The binder covers a helical surface of a DUF4754 family protein from Escherichia coli. Along this surface, exposed hydrophobic side chains lie among polar ones, with a cluster of acidic residues on one side. The binder is a nanobody (VHH), which meets it with all three CDR loops and part of its framework.

Target sequence: MNNHYKQLVNLLLERHSFSLAKTNGENKTAADNSLILGLSGLQRAAFCADDSEALTEINELISQMDIDGYIQPYNLAVV

Starting design: EVQLVESGGGLVQAGESLRLSCAASGSTFEIYVMGWYRQPPGKQREGVAAINIDGSTRYAESVKGRFAISKANAKNTVYLQMNSLRPEDTAVYYCKVNADFGFYWGQGTQVTVSS

In silico complex, binder last:
Amino acid sequence: MNNHYKQLVNLLLERHSFSLAKTNGENKTAADNSLILGLSGLQRAAFCADDSEALTEINELISQMDIDGYIQPYNLAVV
Amino acid sequence: EVQLVESGGGLVQAGESLRLSCAASGSTFEIYVMGWYRQPPGKQREGVAAINIDGSTRYAESVKGRFAISKANAKNTVYLQMNSLRPEDTAVYYCKVNADFGFYWGQGTQVTVSS
Repeated sequence: MNNHYKQLVNLLLERHSFSLAKTNGENKTAADNSLILGLSGLQRAAFCADDSEALTEINELISQMDIDGYIQPYNLAVV
Repeated sequence: EVQLVESGGGLVQAGESLRLSCAASGSTFEIYVMGWYRQPPGKQREGVAAINIDGSTRYAESVKGRFAISKANAKNTVYLQMNSLRPEDTAVYYCKVNADFGFYWGQGTQVTVSS
């Protein structure tokens, strides 16, 4: 998956983390739903671009959130 | 619009097996992830298992080795094989799909495991 997708995923995760911290986790269901909806937008973008590698990786992120309740941010220290 | 029809729930004794099914229907759409959640009595809904379009799977630690998720692509159907059931597996089980434009839930099916 190219760095543009990774940057967008990290932005979604930053906003999710900020939203939880702002409410001390009281909005967890709404914040998780918002994160999944954001990732669904990236799925559609990858599907429309015929980018099967990105689609596969974004699908895995969604299953990680669904089952584990957590997604590890990408390490993009140089970007 | 995606419609989800769940089946296969019921009452069983500890150590027995059940197989849940969830058929997705509606307009032409691409389903990316299918899975199962459960809500035990008095607890929050939790993820159980997921299967991606490429067939890769992920399981909650509490069900690994006992539950198996699978799909029939031609039918847009996901299955949950639940073996070695325990009383703590008692819950309403929900099918969830992530598809074009969002995610969708089934109505839930009750699974009750008596000791």

Every structure and binding outcome here is a computed prediction, not a laboratory measurement. Numbering runs sequentially along each chain rather than following an antibody scheme. Each trial edits the running best, initially the starting design, and is compared with it.

## Trial 1: Positions 58 and 101

Arg58→Lys/Phe101→Pro likely disfavors complex formation strongly. The binder's Arg58, in CDR2, forms salt bridges with target Glu60 and Asp68 and lies against Ser63, Gln64 and Ile67, while its Phe101, in CDR3, rests on target Arg44. Lysine keeps the charge but may span two acids less readily, and proline removes a ring and constrains the backbone. The variant cannot be placed reliably on the target, and either edit could be responsible. Neither is kept.

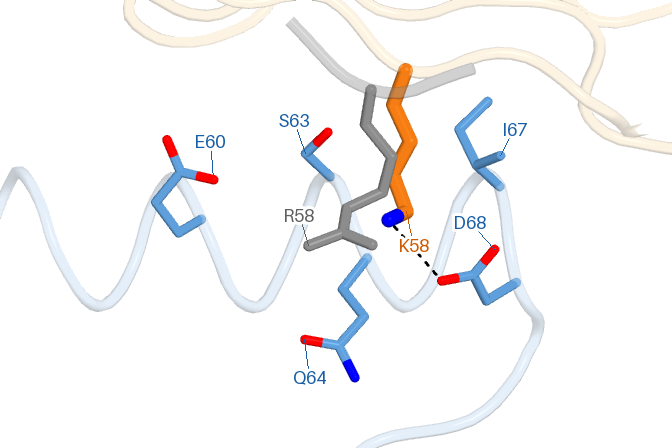
Arg58→Lys, with the old side chain in gray, the new one in orange and target Glu60, Ser63, Gln64, Ile67 and Asp68 in blue. Here and below, any dashes link polar atoms that lie close in one sampled model; the description keeps to bonds found in a majority of the models.

## Trial 2: Positions 96 and 101

As a result of Lys96→Ile/Phe101→Tyr, predicted affinity falls sharply. The binder's Lys96, in CDR3, forms a salt bridge with target Asp66 that isoleucine cannot make. Tyrosine adds a hydroxyl to the ring beside target Arg44. Losing the charge pair is a plausible cause, but no dependable arrangement emerges and the two effects cannot be separated. The starting design stays.

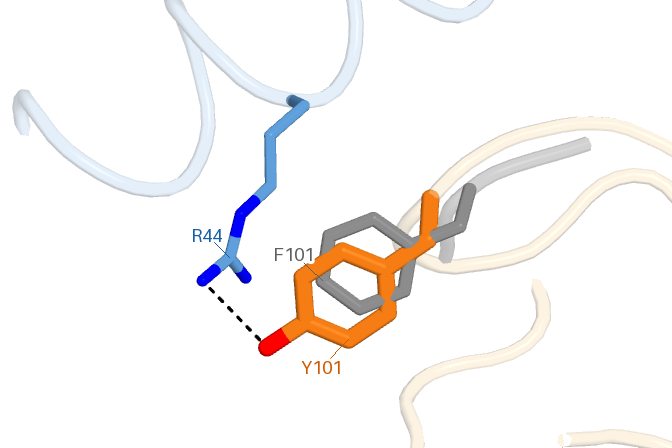
The binder's Phe101→Tyr beside target Arg44.

## Trial 3: Position 30

The Glu30→Lys variant has a predicted affinity similar to that of the running best. Both side chains lie against target Phe47 from CDR1. Since reversing the charge makes so little difference, this contact probably does not depend on charge. The edit is not carried forward.

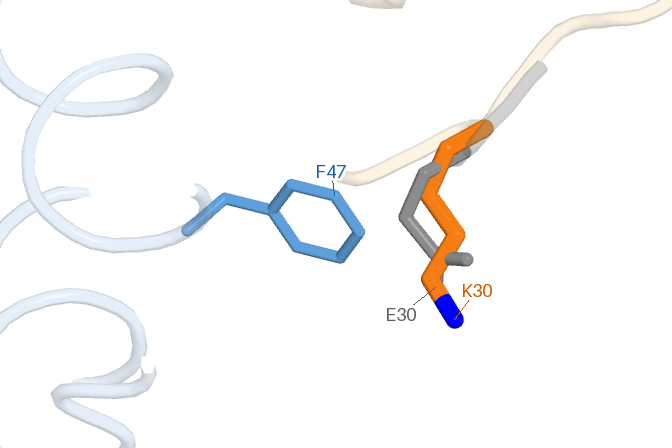
The binder's Glu30→Lys beside target Phe47.

## Trial 4: Position 32

Tyr32→Arg likely disfavors complex formation. The CDR1 tyrosine sits against target Gln43, Phe47 and Leu55. Arginine retains the first two contacts but loses Leu55, suggesting that a flexible, charged chain covers this partly hydrophobic patch less well than an aromatic ring. The binder keeps Tyr32.

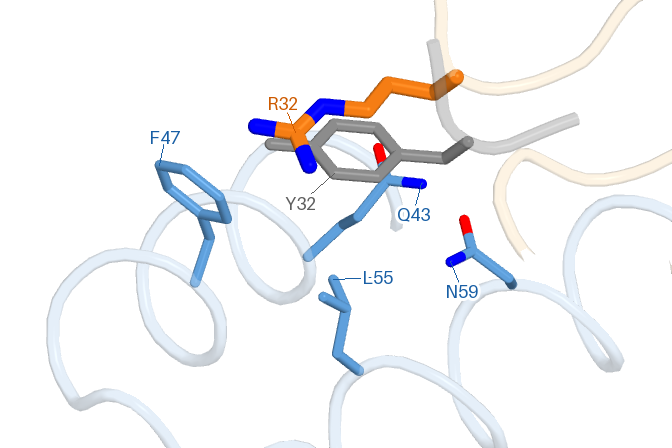
Tyr32→Arg among target Gln43, Phe47, Leu55 and Asn59.

## Trial 5: Positions 32 and 54

With Tyr32→Glu/Asp54→Leu, computed affinity drops steeply. Glutamate replaces the ring next to target Phe47 and Leu55 with a charge, which may be unwelcome for the same reason as arginine. The binder's Asp54, in CDR2, only grazes target Thr56, though leucine there could also contribute. The variant's placement is too uncertain to tell, and both edits are dropped.

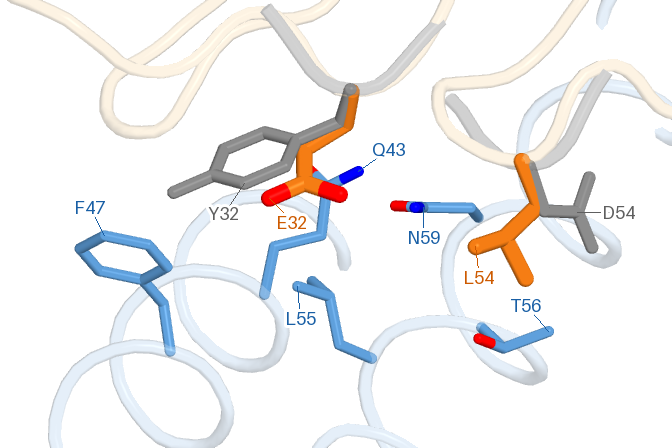
Tyr32→Glu/Asp54→Leu laid onto the earlier design's pose, with target Gln43, Phe47, Leu55, Thr56 and Asn59.

## Trial 6: Positions 30, 32 and 58

For Glu30→Leu/Tyr32→Ser/Arg58→His, expected affinity is far lower than for the running best. Serine is probably too small to cover the patch under the binder's Tyr32. Histidine, shorter than arginine and mostly neutral, is an unlikely bridge between target Glu60 and Asp68. Leucine might suit target Phe47, but without a trustworthy model of the complex its part is unknown. None is kept.

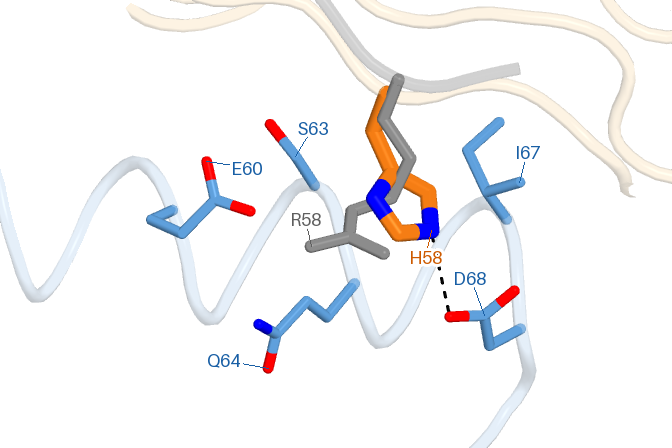
Arg58→His with target Glu60, Ser63, Gln64, Ile67 and Asp68.

## Trial 7: Position 30

Glu30→Ser likely leaves complex formation about unchanged. The short serine hardly reaches target Phe47, on which glutamate rests. Together with the lysine result, this suggests that the binder's position 30 contributes little to the interface. The starting design remains the running best.

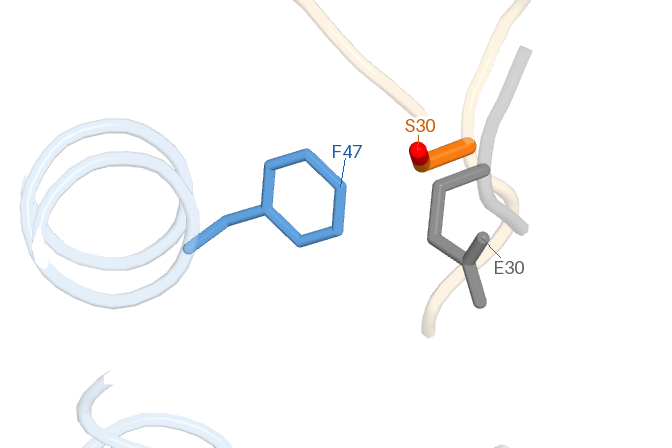
The binder's Glu30→Ser next to target Phe47.

## Trial 8: Positions 59 and 102

As a result of Tyr59→Glu/Gly102→Asp, predicted affinity increases. The binder's position 59, in CDR2, only brushes target Ile67 before and after. In CDR3, Gly102 skims target Leu37 and Ser40, and aspartate skims Leu37 alone.

The larger changes occur elsewhere. Binder Phe101 gains contact with target Gln43 and Phe47, and binder Tyr32 with target Asn59. Meanwhile the binder's Glu30, Asn98 and Phe103 lose their packing against target Phe47, Ile62 and Asn33, respectively. The loops may be settling into a better fit, though neither edit can be credited alone. Both are carried forward.

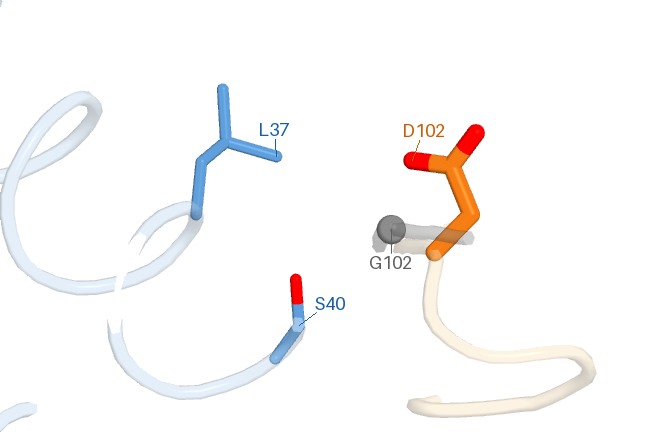
Gly102→Asp near target Leu37 and Ser40.

## Trial 9: Position 101

The Phe101→Ile variant has a much lower modelled affinity than the running best. Phenylalanine now lies across target Gln43, Arg44 and Phe47, with a backbone hydrogen bond to target Ser40. Isoleucine retains only the Arg44 contact. Binder Phe103 also leaves target Ser40 and Ile62, although binder Tyr32 picks up target Phe47. The broad ring apparently both covers the helix and helps seat the neighboring part of CDR3, so Phe101 stays.

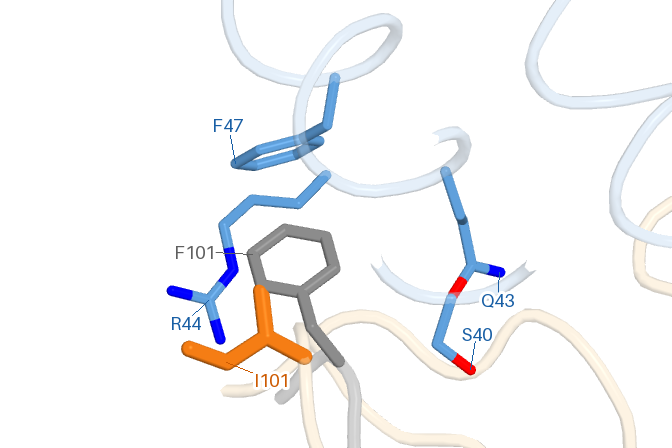
Phe101→Ile with target Ser40, Gln43, Arg44 and Phe47.

## Trial 10: Positions 101 and 102

Phe101→Leu/Asp102→Ser likely disfavors complex formation. Like isoleucine, leucine holds only target Arg44, while serine makes glancing contact with target Leu37 and Ser40. Binder Phe103 again loses target Ser40 and Ile62, this time gaining Asn33. The repeated pattern suggests that hydrophobicity alone cannot replace the ring, though the serine may share the blame. Neither edit is retained.

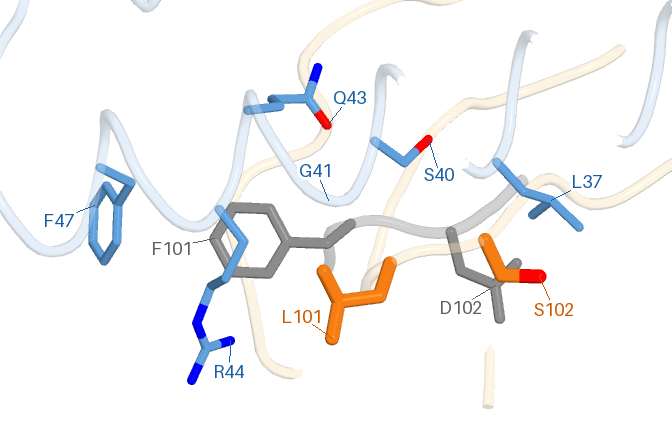
Phe101→Leu/Asp102→Ser with target Leu37, Ser40, Gly41, Gln43, Arg44 and Phe47.

## Trial 11: Position 56

With Ser56→Thr, computed affinity rises. This CDR2 residue makes only marginal contact with target Glu60 in either form. Threonine keeps the hydroxyl and adds a methyl branch that might steady the local backbone, but the contacts do not explain the gain. The edit joins the running best.

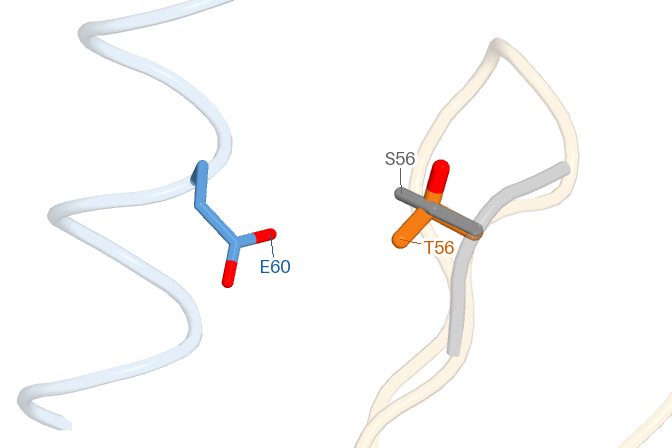
The binder's Ser56→Thr near target Glu60.

## Trial 12: Positions 52 and 96

For Asn52→Ser/Lys96→Glu, predicted affinity is far below that of the running best. In CDR2, serine keeps asparagine's hydrogen bond to target Glu60 but loses the one to Ser63 and the packing against Asn59. Glutamate at binder position 96 replaces the salt bridge to target Asp66 with two negative charges close together. Binder Phe29 also loses contact with target Phe47. Repulsion is a likely contributor, although it is not tested alone. Both edits are discarded.

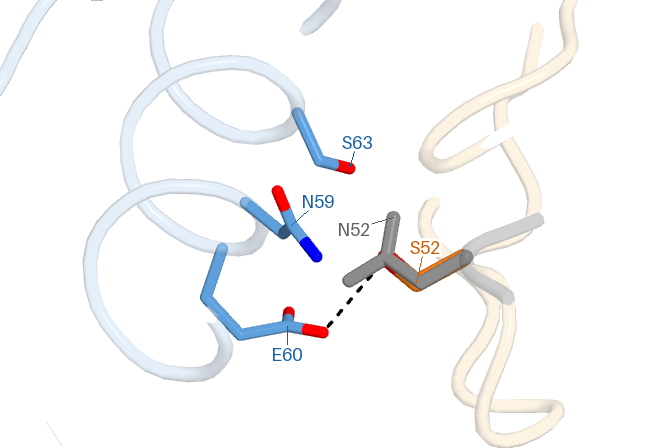
Asn52→Ser with target Asn59, Glu60 and Ser63.

## Trial 13: Positions 32, 58 and 98

Tyr32→Asn/Arg58→Phe/Asn98→Gln likely works heavily against complex formation. The first edit removes the ring lying on target Leu55 and Asn59, and the second removes the charge paired with target Glu60 and Asp68. The third lengthens a CDR3 amide that hydrogen-bonds to target Gln43. With all three loops altered and no reliable structure, the loss cannot be apportioned. The running best is unchanged.

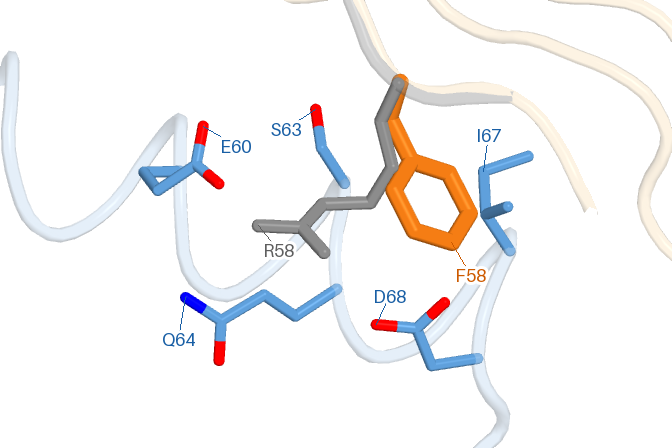
Arg58→Phe laid onto the earlier design's pose, with target Glu60, Ser63, Gln64, Ile67 and Asp68.

## Trial 14: Positions 50 and 101

As a result of Ala50→Phe/Phe101→Glu, expected affinity decreases greatly. The small Ala50 of CDR2 fits against target Ile67, where a ring may crowd the interface. Glutamate could in principle pair with target Arg44, but offers no aromatic surface to target Gln43 and Phe47. These remain inferences, since the variant's position on the target is uncertain. Neither edit is kept.

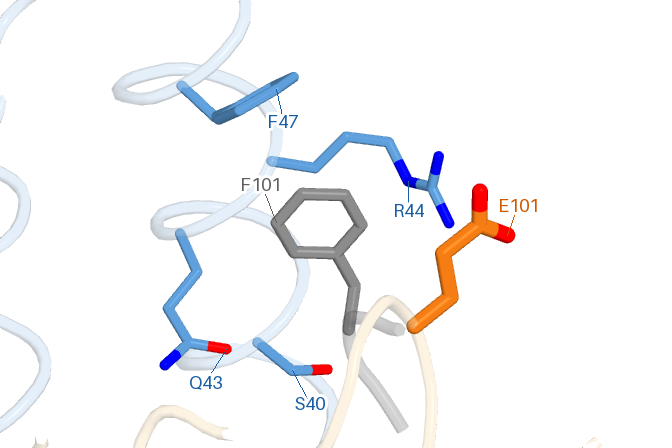
Phe101→Glu laid onto the earlier design's pose, with target Ser40, Gln43, Arg44 and Phe47.

## Trial 15: Positions 30, 33 and 100

The Glu30→Asn/Val33→Ile/Asp100→Asn variant has a higher predicted affinity than the running best. In CDR1, Asn30 lightly touches target Phe47, whereas glutamate has no steady contact by now. Isoleucine keeps valine's contacts with target Asn59 and Ile62, and its extra carbon may fill the space better. In CDR3, position 100 stays at the fringe of target Arg44, and Phe101 loses its backbone hydrogen bond to target Ser40. The contacts single out no cause, and all three edits are carried forward.

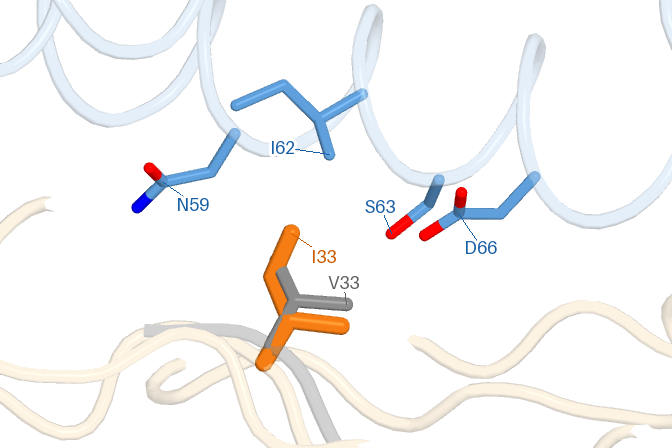
Val33→Ile with target Asn59, Ile62, Ser63 and Asp66.

## Trial 16: Position 52

Asn52→Ile likely leaves complex formation much as it is. Hydrogen bonds to target Glu60 and Ser63 give way to packing against both residues and target Asn59. Target Glu60 loses its salt bridge with binder Arg58 and lies close to the like-charged binder Asp54, while binder Phe101 regains its backbone bond to target Ser40. Gains and losses seem to cancel, and Asn52 stays.

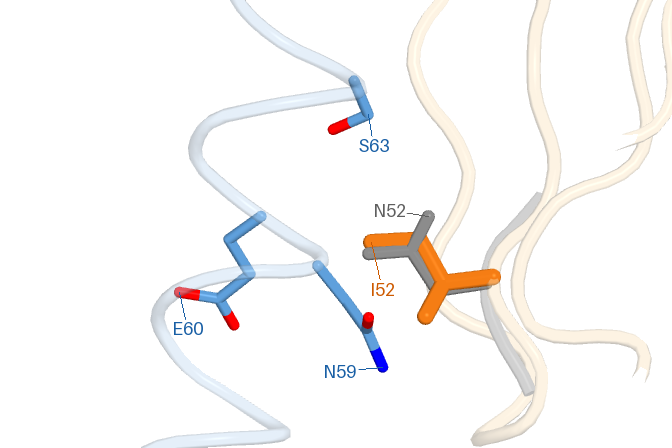
Asn52→Ile with target Asn59, Glu60 and Ser63.

## What the target wants

The overall best comes from trial 15 and is predicted to bind far better than the starting design. It carries Glu30→Asn/Val33→Ile/Ser56→Thr/Tyr59→Glu/Asp100→Asn/Gly102→Asp.

Final design: EVQLVESGGGLVQAGESLRLSCAASGSTFNIYIMGWYRQPPGKQREGVAAINIDGTTREAESVKGRFAISKANAKNTVYLQMNSLRPEDTAVYYCKVNANFDFYWGQGTQVTVSS

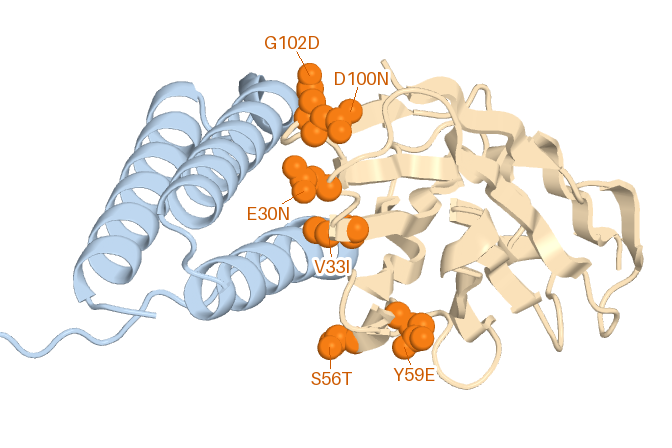
The whole final complex, with the target in pale blue, the binder in pale orange and side chains that differ from the start as orange spheres.

The predictions favor positive side chains facing the target's acids: binder Arg58 against target Glu60 and Asp68, and binder Lys96 against target Asp66, which also takes a hydrogen bond from framework Tyr37. They favor aromatic rings at binder Tyr32, over target Gln43, Leu55 and Asn59, and at binder Phe101, over target Gln43, Arg44 and Phe47. Binder Phe103, never edited, covers target Ile36, Leu37, Ser40 and Ile62.

Between these anchors, the modelled interface uses the binder's aliphatic Ile33 and small Ala50 against target Ile62 and Ile67, respectively. Binder Asn52 and Asn98 supply hydrogen bonds, though isoleucine is tolerated at 52, and position 30 accepts varied polar side chains.

The predictions disfavor swapping the ring for a charge at binder position 32 or for an aliphatic chain at 101. Variants that replace Arg58 or Lys96, or enlarge Ala50, also fare poorly, though always alongside other edits. The favored designs leave the charged and aromatic anchors in place and change the rim, with only a conservative substitution within the contact surface.